User: The target is the signal transduction response regulator propionate catabolism activator N-terminal domain-containing protein, from Eubacteriales.
Target sequence: MDILFVVPYPELEPVVQEVYRDYPEKDRVTVEFKVMTVDMVRQYKMEREYDVLVGRNFTFEELKRQYPTKPVINIPITGYDIVQALYEAKNMYHCRKAGIVGRFFHMYQYEHMEEITGVKTSYHPVAQGHDLEYCVAEAVSQGCDCIIGGYSAYLYLKNSRTDLPVVTIKVSRETIFNVLEEAVHIAEEVKKEKEKSELFRIITQISNAGIFYVNDKGQIEIANREARKLFPNVQTLFGGGGGLSKANCSVYAGGSGTLF
Starting nanobody, numbered sequentially along the chain: QVQLQESGGGLVQAGGSLRLSCAASGRTFSIIAMGWFRQAPGKEREFVATVWVVTGYAVYADFVKGRFTLSRDNAKNMVYLQMNSLKPEDTAVYYCGAGTGEDDYGDSSSMKYWGQGTQVTVSS

The two are predicted to dock like this:
Amino acid sequence: MDILFVVPYPELEPVVQEVYRDYPEKDRVTVEFKVMTVDMVRQYKMEREYDVLVGRNFTFEELKRQYPTKPVINIPITGYDIVQALYEAKNMYHCRKAGIVGRFFHMYQYEHMEEITGVKTSYHPVAQGHDLEYCVAEAVSQGCDCIIGGYSAYLYLKNSRTDLPVVTIKVSRETIFNVLEEAVHIAEEVKKEKEKSELFRIITQISNAGIFYVNDKGQIEIANREARKLFPNVQTLFGGGGGLSKANCSVYAGGSGTLF
Amino acid sequence: QVQLQESGGGLVQAGGSLRLSCAASGRTFSIIAMGWFRQAPGKEREFVATVWVVTGYAVYADFVKGRFTLSRDNAKNMVYLQMNSLKPEDTAVYYCGAGTGEDDYGDSSSMKYWGQGTQVTVSS
């Protein structure tokens, strides 16, 4: 099975390769890694088939948009990742108050971070009208002596030559392992579902009876060979199925649909 | 505010080379990424290459990898695109872009400022 990692920066690749090297079932799994911006993802033409795509934050969202029928998994930011960043800020820079700067989909319980780490925190979300420069300035004005952020915050602070320490939120080996486990599980479930659908198709095609599968609006989703021979123009069973009583046919409904 | 000025475009025969330049001015300390995009007549603008200004790490579109090299001169706030082995399909207006990190952890290369563009024409 083939997994494609699409990430916005190269520093993630060593972690992915390290976890993959030690992955127990690596002989069953091929991992490819590409560094892409969102703009690259928008124009990317997939030249080979992948079973699962893996992205992070905005590359994840763009992969879902570009490939709506493929499994796409996000590499999440976890509370443990925040605890590790705060621990690093405390130990390396003697941080007393950290400003968390960025635009993250899920920032759940950072208020407990002070109780856990001994480091006071404030959250400064990057948004329209509140860019990185604004958010860092706000954090400093509130007494923050270290910045916790992502790749953009790191790049900004290093380029602006600030004296402020910056600690990046890093992806753990455990997170990457869990993403690989999820990817394998999803690929196996997709394969299993395809095999069930193919078996169903084969069984219905050898039947001497006409077989229909309908949605809850009475529209025909599947008709086997015998059903197509007997009723070649039938589109629905509620409005156009009146002739079924004259033939050897069975009708099955999905979900909460009607059985005949 | 950031202003971008492209230069170095022109007419070249297939197989030839050009070097595009992009000069940034204004609040250049806010720039975290610079890159090149191109637009041929009747086509959508497409990504060519981006560099993160602090690390110097560059990424390239699949169609130009191996032929183009992105480089930068931090002292001059300049980004260069060395274009080799040019093909007629490389004919387009090339735009410089600069990003200031309105993205959080994902897309640090989002472009906020754009130059006016420079024409590159590759004859067969």
């Amino acid at each position: 099975m083939d997994i494609l990692f699409v990430v916005p920066y190269p520093e993630l690749e060593p972690v992915v390769q390290e976890v993959y090297r030690d992955y127990p079932e690596k002989d069953r799994v091929t991992v490819e890694f590409k560094v892409m911006t969102v703009d690259m993802v928008r124009q990317y033409k997939m030249e080979r088939e992948y079973d699962v795509l893996v992205g992070r934050n905005f590359t994840f969202e763009e992969l879902k948009r570009q490939y709506p029928t493929k499994p796409v998994i996000n590499i999440p930011i976890t509370g443990y990742d925040i605890v590790q960043a705060l621990y690093e800020a405390k130990n390396m820079y003697h941080c007393r108050k950290a400003g968390i700067v960025g635009r993250f989909f899920h920032m759940y319980q950072y208020e407990h971070m002070e109780e856990i780490t001994g480091v006071k925190t404030s959250y400064h979300p990057v948004a329209q009208g509140h860019d990185l420069e604004y958010c860092v300035a706000e954090a400093v004005s509130q007494g923050c002596d270290c910045i916790i952020g992502g790749y953009s915050a790191y790049l900004y602070l290093k380029n602006s030559r600030t004296d402020l320490p910056v600690v990046t939120i890093k992806v753990s080996r455990e997170t990457i392992f869990n993403v690989l486990e999820e990817a394998v599980h999803i690929a196996e479930e997709v394969k299993k579902e395809k095999e069930k659908s193919e078996l169903f198709r084969i069984i219905t095609q050898i039947s001497n009876a006409g077989i229909f599968y309908v949605n809850d609006k009475g529209q025909i989703e599947i008709a086997n060979r015998e059903a197509r021979k007997l009723f070649p123009n039938v589109q629905t069973l509620f409005g156009g199925g009146g002739g079924l009583s004259k033939a050897n046919c069975s009708v099955y409904a999905g979900g909460s649909g009607t059985l005949f | 505010q950031v202003q971008l000025q492209e230069s170095g475009g022109g007419l070249v025969q297939a197989g030839g080379s050009l070097r595009l330049s992009c000069a940034a001015s204004g609040r250049t300390f806010s720039i975290i990424a610079m890159g090149w995009f191109r637009q041929a007549p009747g086509k959508e603008r497409e990504f060519v290459a981006t560099v993160w200004v602090v690390t110097g790490y560059a990424v390239y579109a699949d169609f130009v990898k191996g032929r183009f090299t992105l480089s930068r001169d931090n002292a001059k706030n300049m980004v260069y695109l060395q274009m080799n082995s040019l093909k007629p399909e490389d004919t387009a207006v090339y735009y410089c872009g600069a990003g200031t990190g309105e993205d959080d952890y994902g897309d640090s290369s989002s472009m906020k400022y754009w130059g006016q563009g420079t024409q590159v024409t590759v004859s067969s």
All structures and binding effects discussed here are computed predictions, not laboratory measurements. Trial 1 makes Trp52Phe + Tyr105Trp + Ser109Gly, one substitution in CDR2 and two in CDR3. How does it compare with the starting design?

Model: It is a poorer predicted binder, so the start remains the running best. Binder Trp52 packs against the target's Thr37, Tyr151 and Leu155; Phe52 keeps only Leu155. Trp105 holds Tyr105's contact with target Tyr9 and adds Tyr151, while Gly109 loses Ser109's contact with target Thr37. The smaller aromatic ring at 52 probably covers less of the target, though the three changes can't be separated.

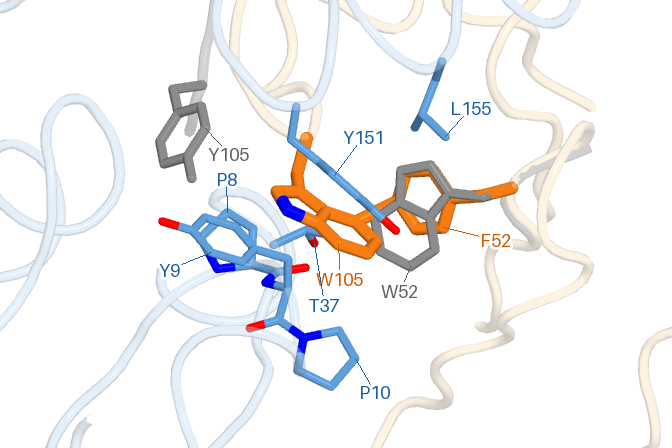
Trp52Phe and Tyr105Trp, with the old side chains gray, the new ones orange and target residues including Tyr9, Tyr151 and Leu155 blue. Dashes in these pictures mark polar contacts in a single prediction; the description keeps to bonds found in a majority of the models.

User: Trial 2 goes back to the start and makes Arg27Lys + Trp52Arg, in CDR1 and CDR2. What happens?

Model: This pair is expected to hurt, and the running best stands. Arg27 forms a salt bridge with target Glu133, but Lys27 makes no steady contact, despite keeping the positive charge. Arg52 packs on the target's Tyr9 and Leu155 and its side chain hydrogen-bonds to the backbone of Pro8, yet contact with Thr37 and Tyr151 is gone. A likely reason is that a charged chain replaces a broad aromatic one on a largely nonpolar patch.

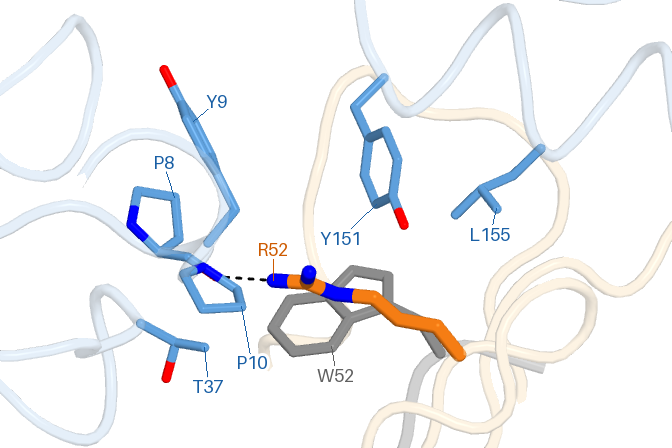
Trp52Arg beside target residues Pro8, Tyr9, Tyr151 and Leu155.

User: Trial 3 tests Thr55Ile + Gly101Leu, in CDR2 and CDR3. Both original residues touch the target only lightly: Thr55 near Glu11, Tyr151 and Leu155, Gly101 near Val126, Leu132 and Ser152. Does added bulk matter?

Model: A large predicted loss follows, and the running best is unchanged. The model doesn't settle on a reliable way for this variant to dock, so there are no new contacts to interpret. Crowding is possible, since leucine is far bulkier than glycine, but the prediction doesn't show which substitution is responsible.

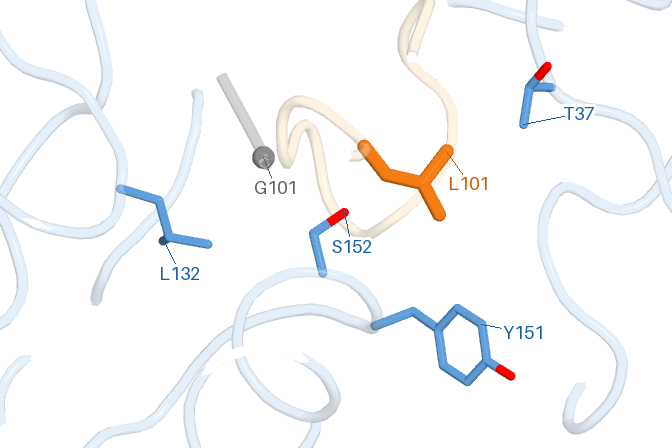
Gly101Leu near target residues Thr37, Leu132, Tyr151 and Ser152.

User: Trial 4 makes Phe29Pro + Ile31Val in CDR1 and Val59Ile in CDR2, again on the start. How does the trio fare?

Model: It is predicted to bind more weakly than the running best, which stays. Phe29 packs on target Glu133, and the backbones of Phe29 and Ile31 both hydrogen-bond to target Asn159. Pro29 keeps its backbone bond and packs on Ser160 instead; Val31 only grazes Asn159. Ile59 adds Val35 to Val59's contact with target Met40. Perhaps that extra nonpolar contact doesn't repay the weaker hold on Asn159.

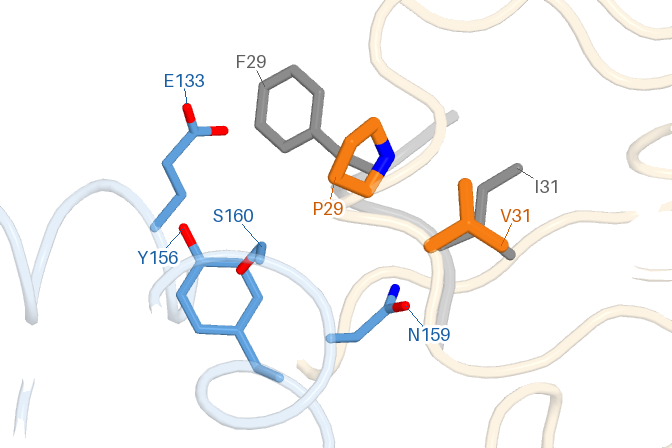
Phe29Pro and Ile31Val around target residues Glu133, Tyr156, Asn159 and Ser160.

User: Trial 5 combines Arg27Trp + Ser30Pro in CDR1 with Thr55Asn in CDR2. What is the outcome against the start?

Model: The computed binding falls sharply, so nothing is carried forward. Trp27 lacks the charge to keep Arg27's salt bridge with target Glu133, and finds no steady contact. Pro30 does pack on the target's Tyr156, Asn159 and Ser160, and Asn55 hydrogen-bonds to Glu11. However, the binder shifts, and the backbone bonds from Phe29 and Ile31 to target Asn159 disappear. The new contacts seemingly don't make up for those losses.

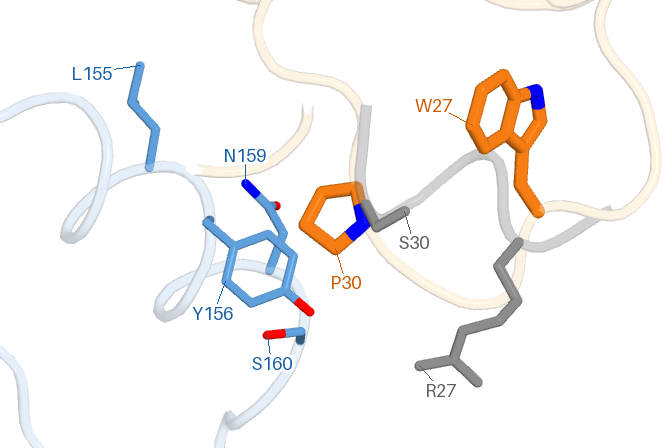
Arg27Trp and Ser30Pro near target residues Leu155, Tyr156, Asn159 and Ser160.

User: Trial 6 pairs Arg27Lys with a CDR3 change, Asp103Leu. Is position 103 tolerant?

Model: The pair is expected to hurt, leaving the start as the running best. Lys27 again loses the salt bridge to target Glu133. Leu103 retains the hydrogen bond to target Ser152, because the binder's backbone makes it, not the side chain. The lost charge pairing at 27 is a plausible cause, but Asp103Leu can't be cleared of blame.

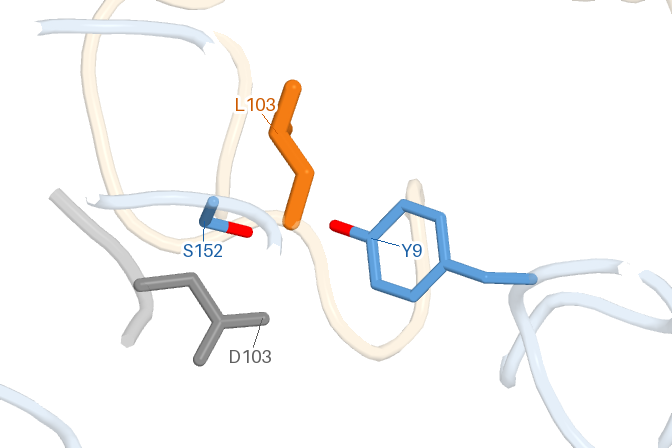
Asp103Leu beside target residues Tyr9 and Ser152.

User: Trial 7 makes Val54Ile + Asp103Tyr + Gly106Ser, from CDR2 into CDR3. Val54 packs on target Leu155, Lys158 and Asn159, while Gly106 lightly touches Phe58. What does the model say?

Model: This is a far poorer predicted binder than the start, which remains the running best. No dependable docked arrangement emerges, so the fate of these contacts is unknown. All three side chains grow, and crowding may contribute, but the contacts can't confirm it.

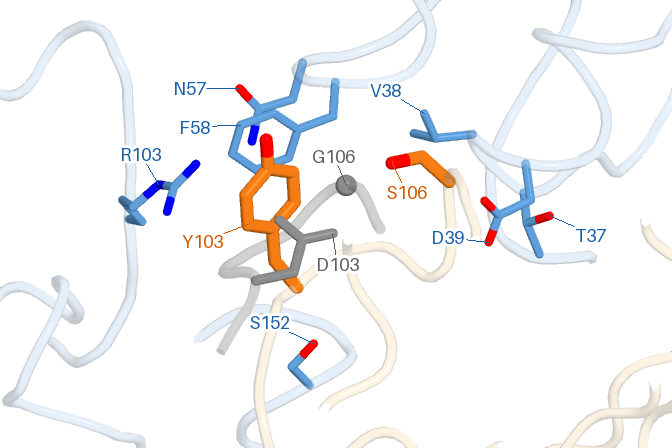
Asp103Tyr and Gly106Ser among target residues including Asp39, Phe58, Arg103 and Ser152.

User: Trial 8 makes Tyr57Lys in CDR2 + Asp104Glu in CDR3, still on the start. Tyr57 packs on target Pro10 and Val35; Asp104 contacts Gly102, Arg103, Phe104 and Ser152. What changes?

Model: A predicted gain: both substitutions are carried forward as the new running best. Lys57 still packs on target Pro10 and gains a salt bridge with Glu11. Glu104 gives up Asp104's contacts, including its side-chain hydrogen bond to the backbone of Arg103, and packs on target Phe58. The new charge pairing at 57 probably helps, though neither change is tested alone.

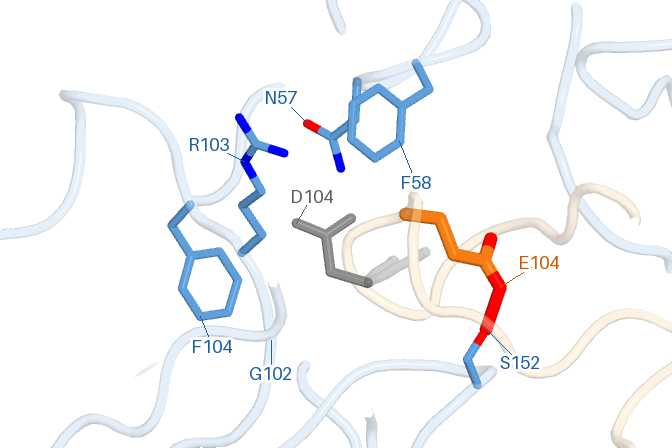
Asp104Glu near target residues Phe58, Gly102, Arg103, Phe104 and Ser152.

User: Trial 9 starts from that design and makes Glu104Asp + Tyr105Trp, both in CDR3. Better or worse?

Model: Neither; the predicted binding is about level, and the running best is kept. Asp104 still packs on target Phe58. Trp105 extends Tyr105's contact with target Phe104 to Phe58, Ile77 and Arg103. That larger aromatic surface brings no clear predicted benefit here, and the contacts don't show why.

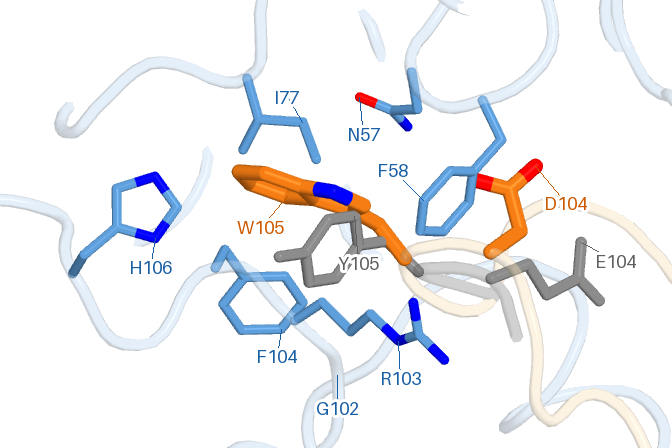
Glu104Asp and Tyr105Trp beside target residues including Phe58, Ile77, Arg103 and Phe104.

User: Trial 10 repeats that pair and adds another CDR3 change: Glu104Asp + Tyr105Trp + Ser110Tyr. Ser110 lightly touches target Asp39 and Arg42. What does the addition do?

Model: The trio is predicted to bind more weakly than the running best. Since the same pair without Ser110Tyr comes out level, this comparison points to Tyr110. It brushes the target's Val38, Asp39, Arg42, Phe58 and Arg103 without packing firmly on any. The bulkier ring may fit poorly where serine sits.

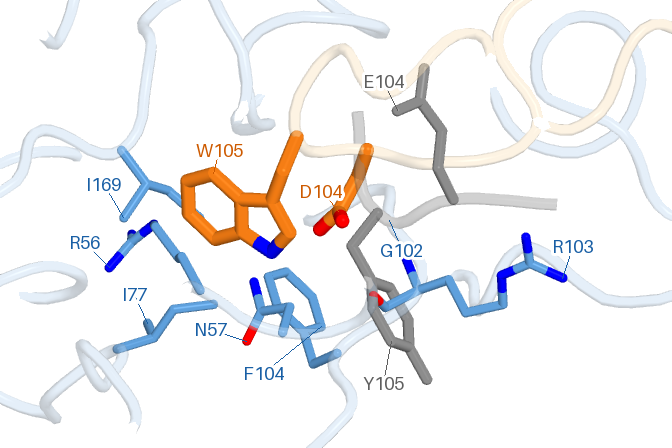
Glu104Asp and Tyr105Trp near target residues including Ile77, Arg103, Phe104 and Ile169.

User: Trial 11 makes Lys57Tyr + Glu102Asp + Glu104Asp on the running best. Two of these restore starting residues, and Glu102 lies close to the like-charged target Asp131. Does it pay?

Model: No, it is a poorer predicted binder, and the running best holds. Tyr57 regains target Val35 but loses the salt bridge with Glu11. Asp102 moves out of Asp131's range to graze Val126 and Leu132, and Asp104 loses Glu104's packing on Phe58. The missing charge pair at 57 fits the decline, which also echoes trial 8 in reverse.

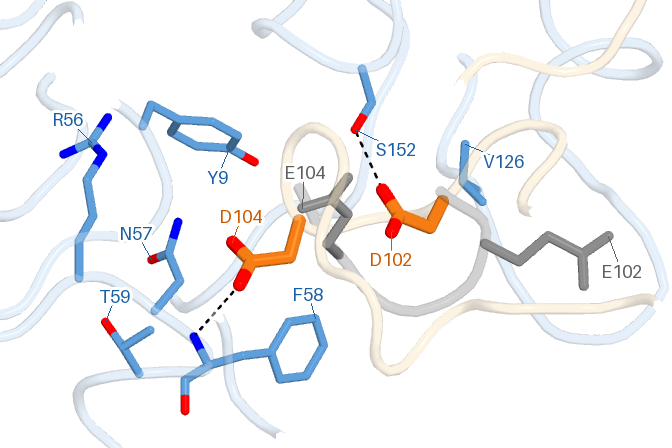
Glu102Asp and Glu104Asp around target residues including Phe58, Val126 and Ser152.

User: Trial 12 makes Arg27His + Phe29Ile in CDR1 and Tyr105Ile in CDR3. Does it beat the running best?

Model: It comes out about equal, so the running best stays. His27 replaces Arg27's salt bridge with a hydrogen bond to target Glu133 and packs on it. Ile29 keeps Ser160 but loses Glu133 and the backbone bond to Asn159. Ile105 packs on target Ile77 as well as Phe104. Polar histidine may preserve part of arginine's role, with gains and losses roughly balancing.

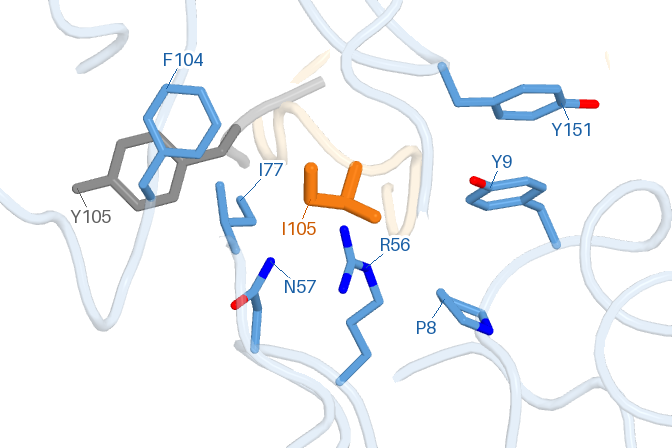
Tyr105Ile beside target residues including Tyr9, Ile77, Phe104 and Tyr151.

User: Trial 13 makes Trp52Phe + Tyr105Trp + Ser110Phe on the running best. What do these three aromatic residues do?

Model: They bring a large predicted loss, and the running best survives. Phe52 keeps most of Trp52's contacts, losing target Tyr9. Trp105 spreads over Ile77, Val101, Gly102, Phe104, Gly149 and Ile169, while Phe110 packs on target Val38. Lys57's salt bridge with Glu11 vanishes. That loss may contribute, but the contacts don't explain so large a drop.

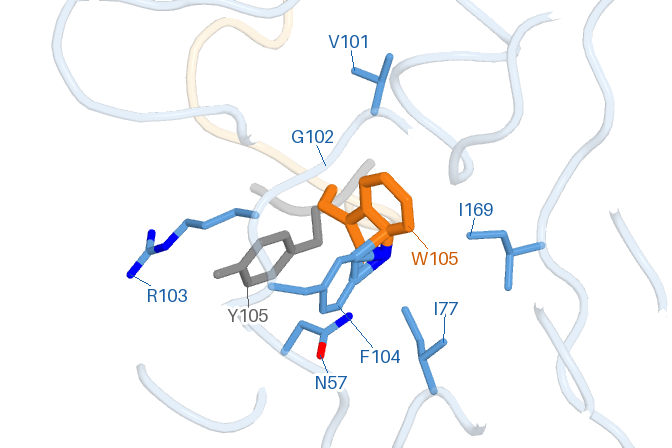
Tyr105Trp among target residues including Ile77, Val101, Phe104 and Ile169.

User: Trial 14 makes Phe29Asn in CDR1 + Gly99Asp + Tyr105Trp in CDR3. Gly99 has no steady target contact. How does this compare with the running best?

Model: It is predicted to bind more tightly, and all three substitutions are carried forward. Asn29 keeps the backbone hydrogen bond to target Asn159 while losing Phe29's packing on Glu133 and Ser160. Asp99 still touches nothing steadily. Trp105 now packs on target Val38 and Phe58, and Glu104's side chain hydrogen-bonds to the backbone of Arg103. Trp105's aromatic packing may help, even though Lys57's salt bridge with Glu11 is lost; the credit can't be divided.

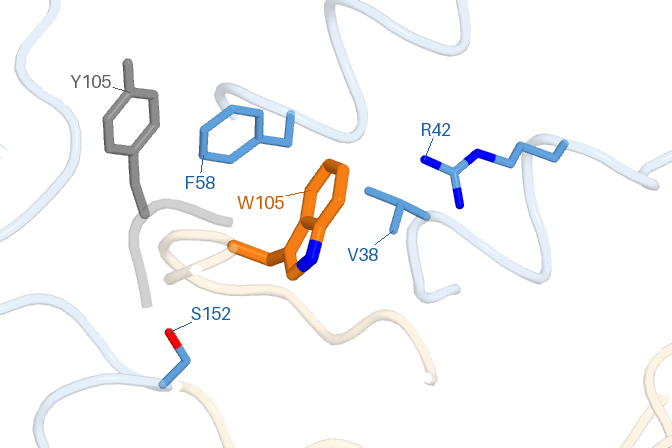
Tyr105Trp near target residues Val38, Arg42, Phe58 and Ser152.

User: Which design is the overall best?

Model: The trial 14 design, a far better predicted binder than the start. It carries Phe29Asn, Tyr57Lys, Gly99Asp, Asp104Glu and Tyr105Trp.
Overall best sequence: QVQLQESGGGLVQAGGSLRLSCAASGRTNSIIAMGWFRQAPGKEREFVATVWVVTGKAVYADFVKGRFTLSRDNAKNMVYLQMNSLKPEDTAVYYCGADTGEDEWGDSSSMKYWGQGTQVTVSS

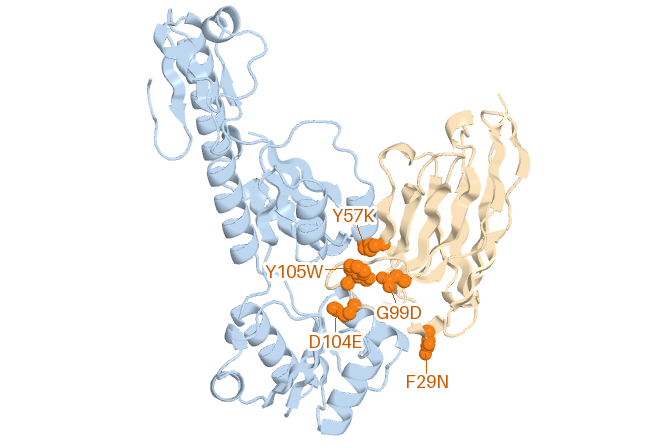
The whole complex, with the target pale blue, the binder pale orange and the substituted side chains as orange spheres.

User: So what does this target want from a binder?

Model: The predictions favor a positive or at least polar residue at binder position 27, facing target Glu133. Arginine is the safest choice; histidine is tolerated in one combination, while lysine and tryptophan appear only in losing ones. At 52, they favor tryptophan over the nonpolar patch around target Thr37, Tyr151 and Leu155, as phenylalanine and arginine occur only in weaker variants. Lysine at 57 suits the area near target Pro10 and Glu11, although its salt bridge is not always present.

In CDR1, the backbone bonds from 29 and 31 to target Asn159 seem worth keeping, while side chain 29 has some freedom. In CDR3, glutamate at 104 and tryptophan at 105 belong to the best design, but tryptophan's value depends on its companions. Small, polar serine is favored at 110, where it hydrogen-bonds to target Asp39 and Arg42 in the best design; the aromatic replacements fare worse. Added bulk at 54, 55, 101, 103 or 106 is best approached cautiously, since it appears only in losing combinations, with no single culprit established.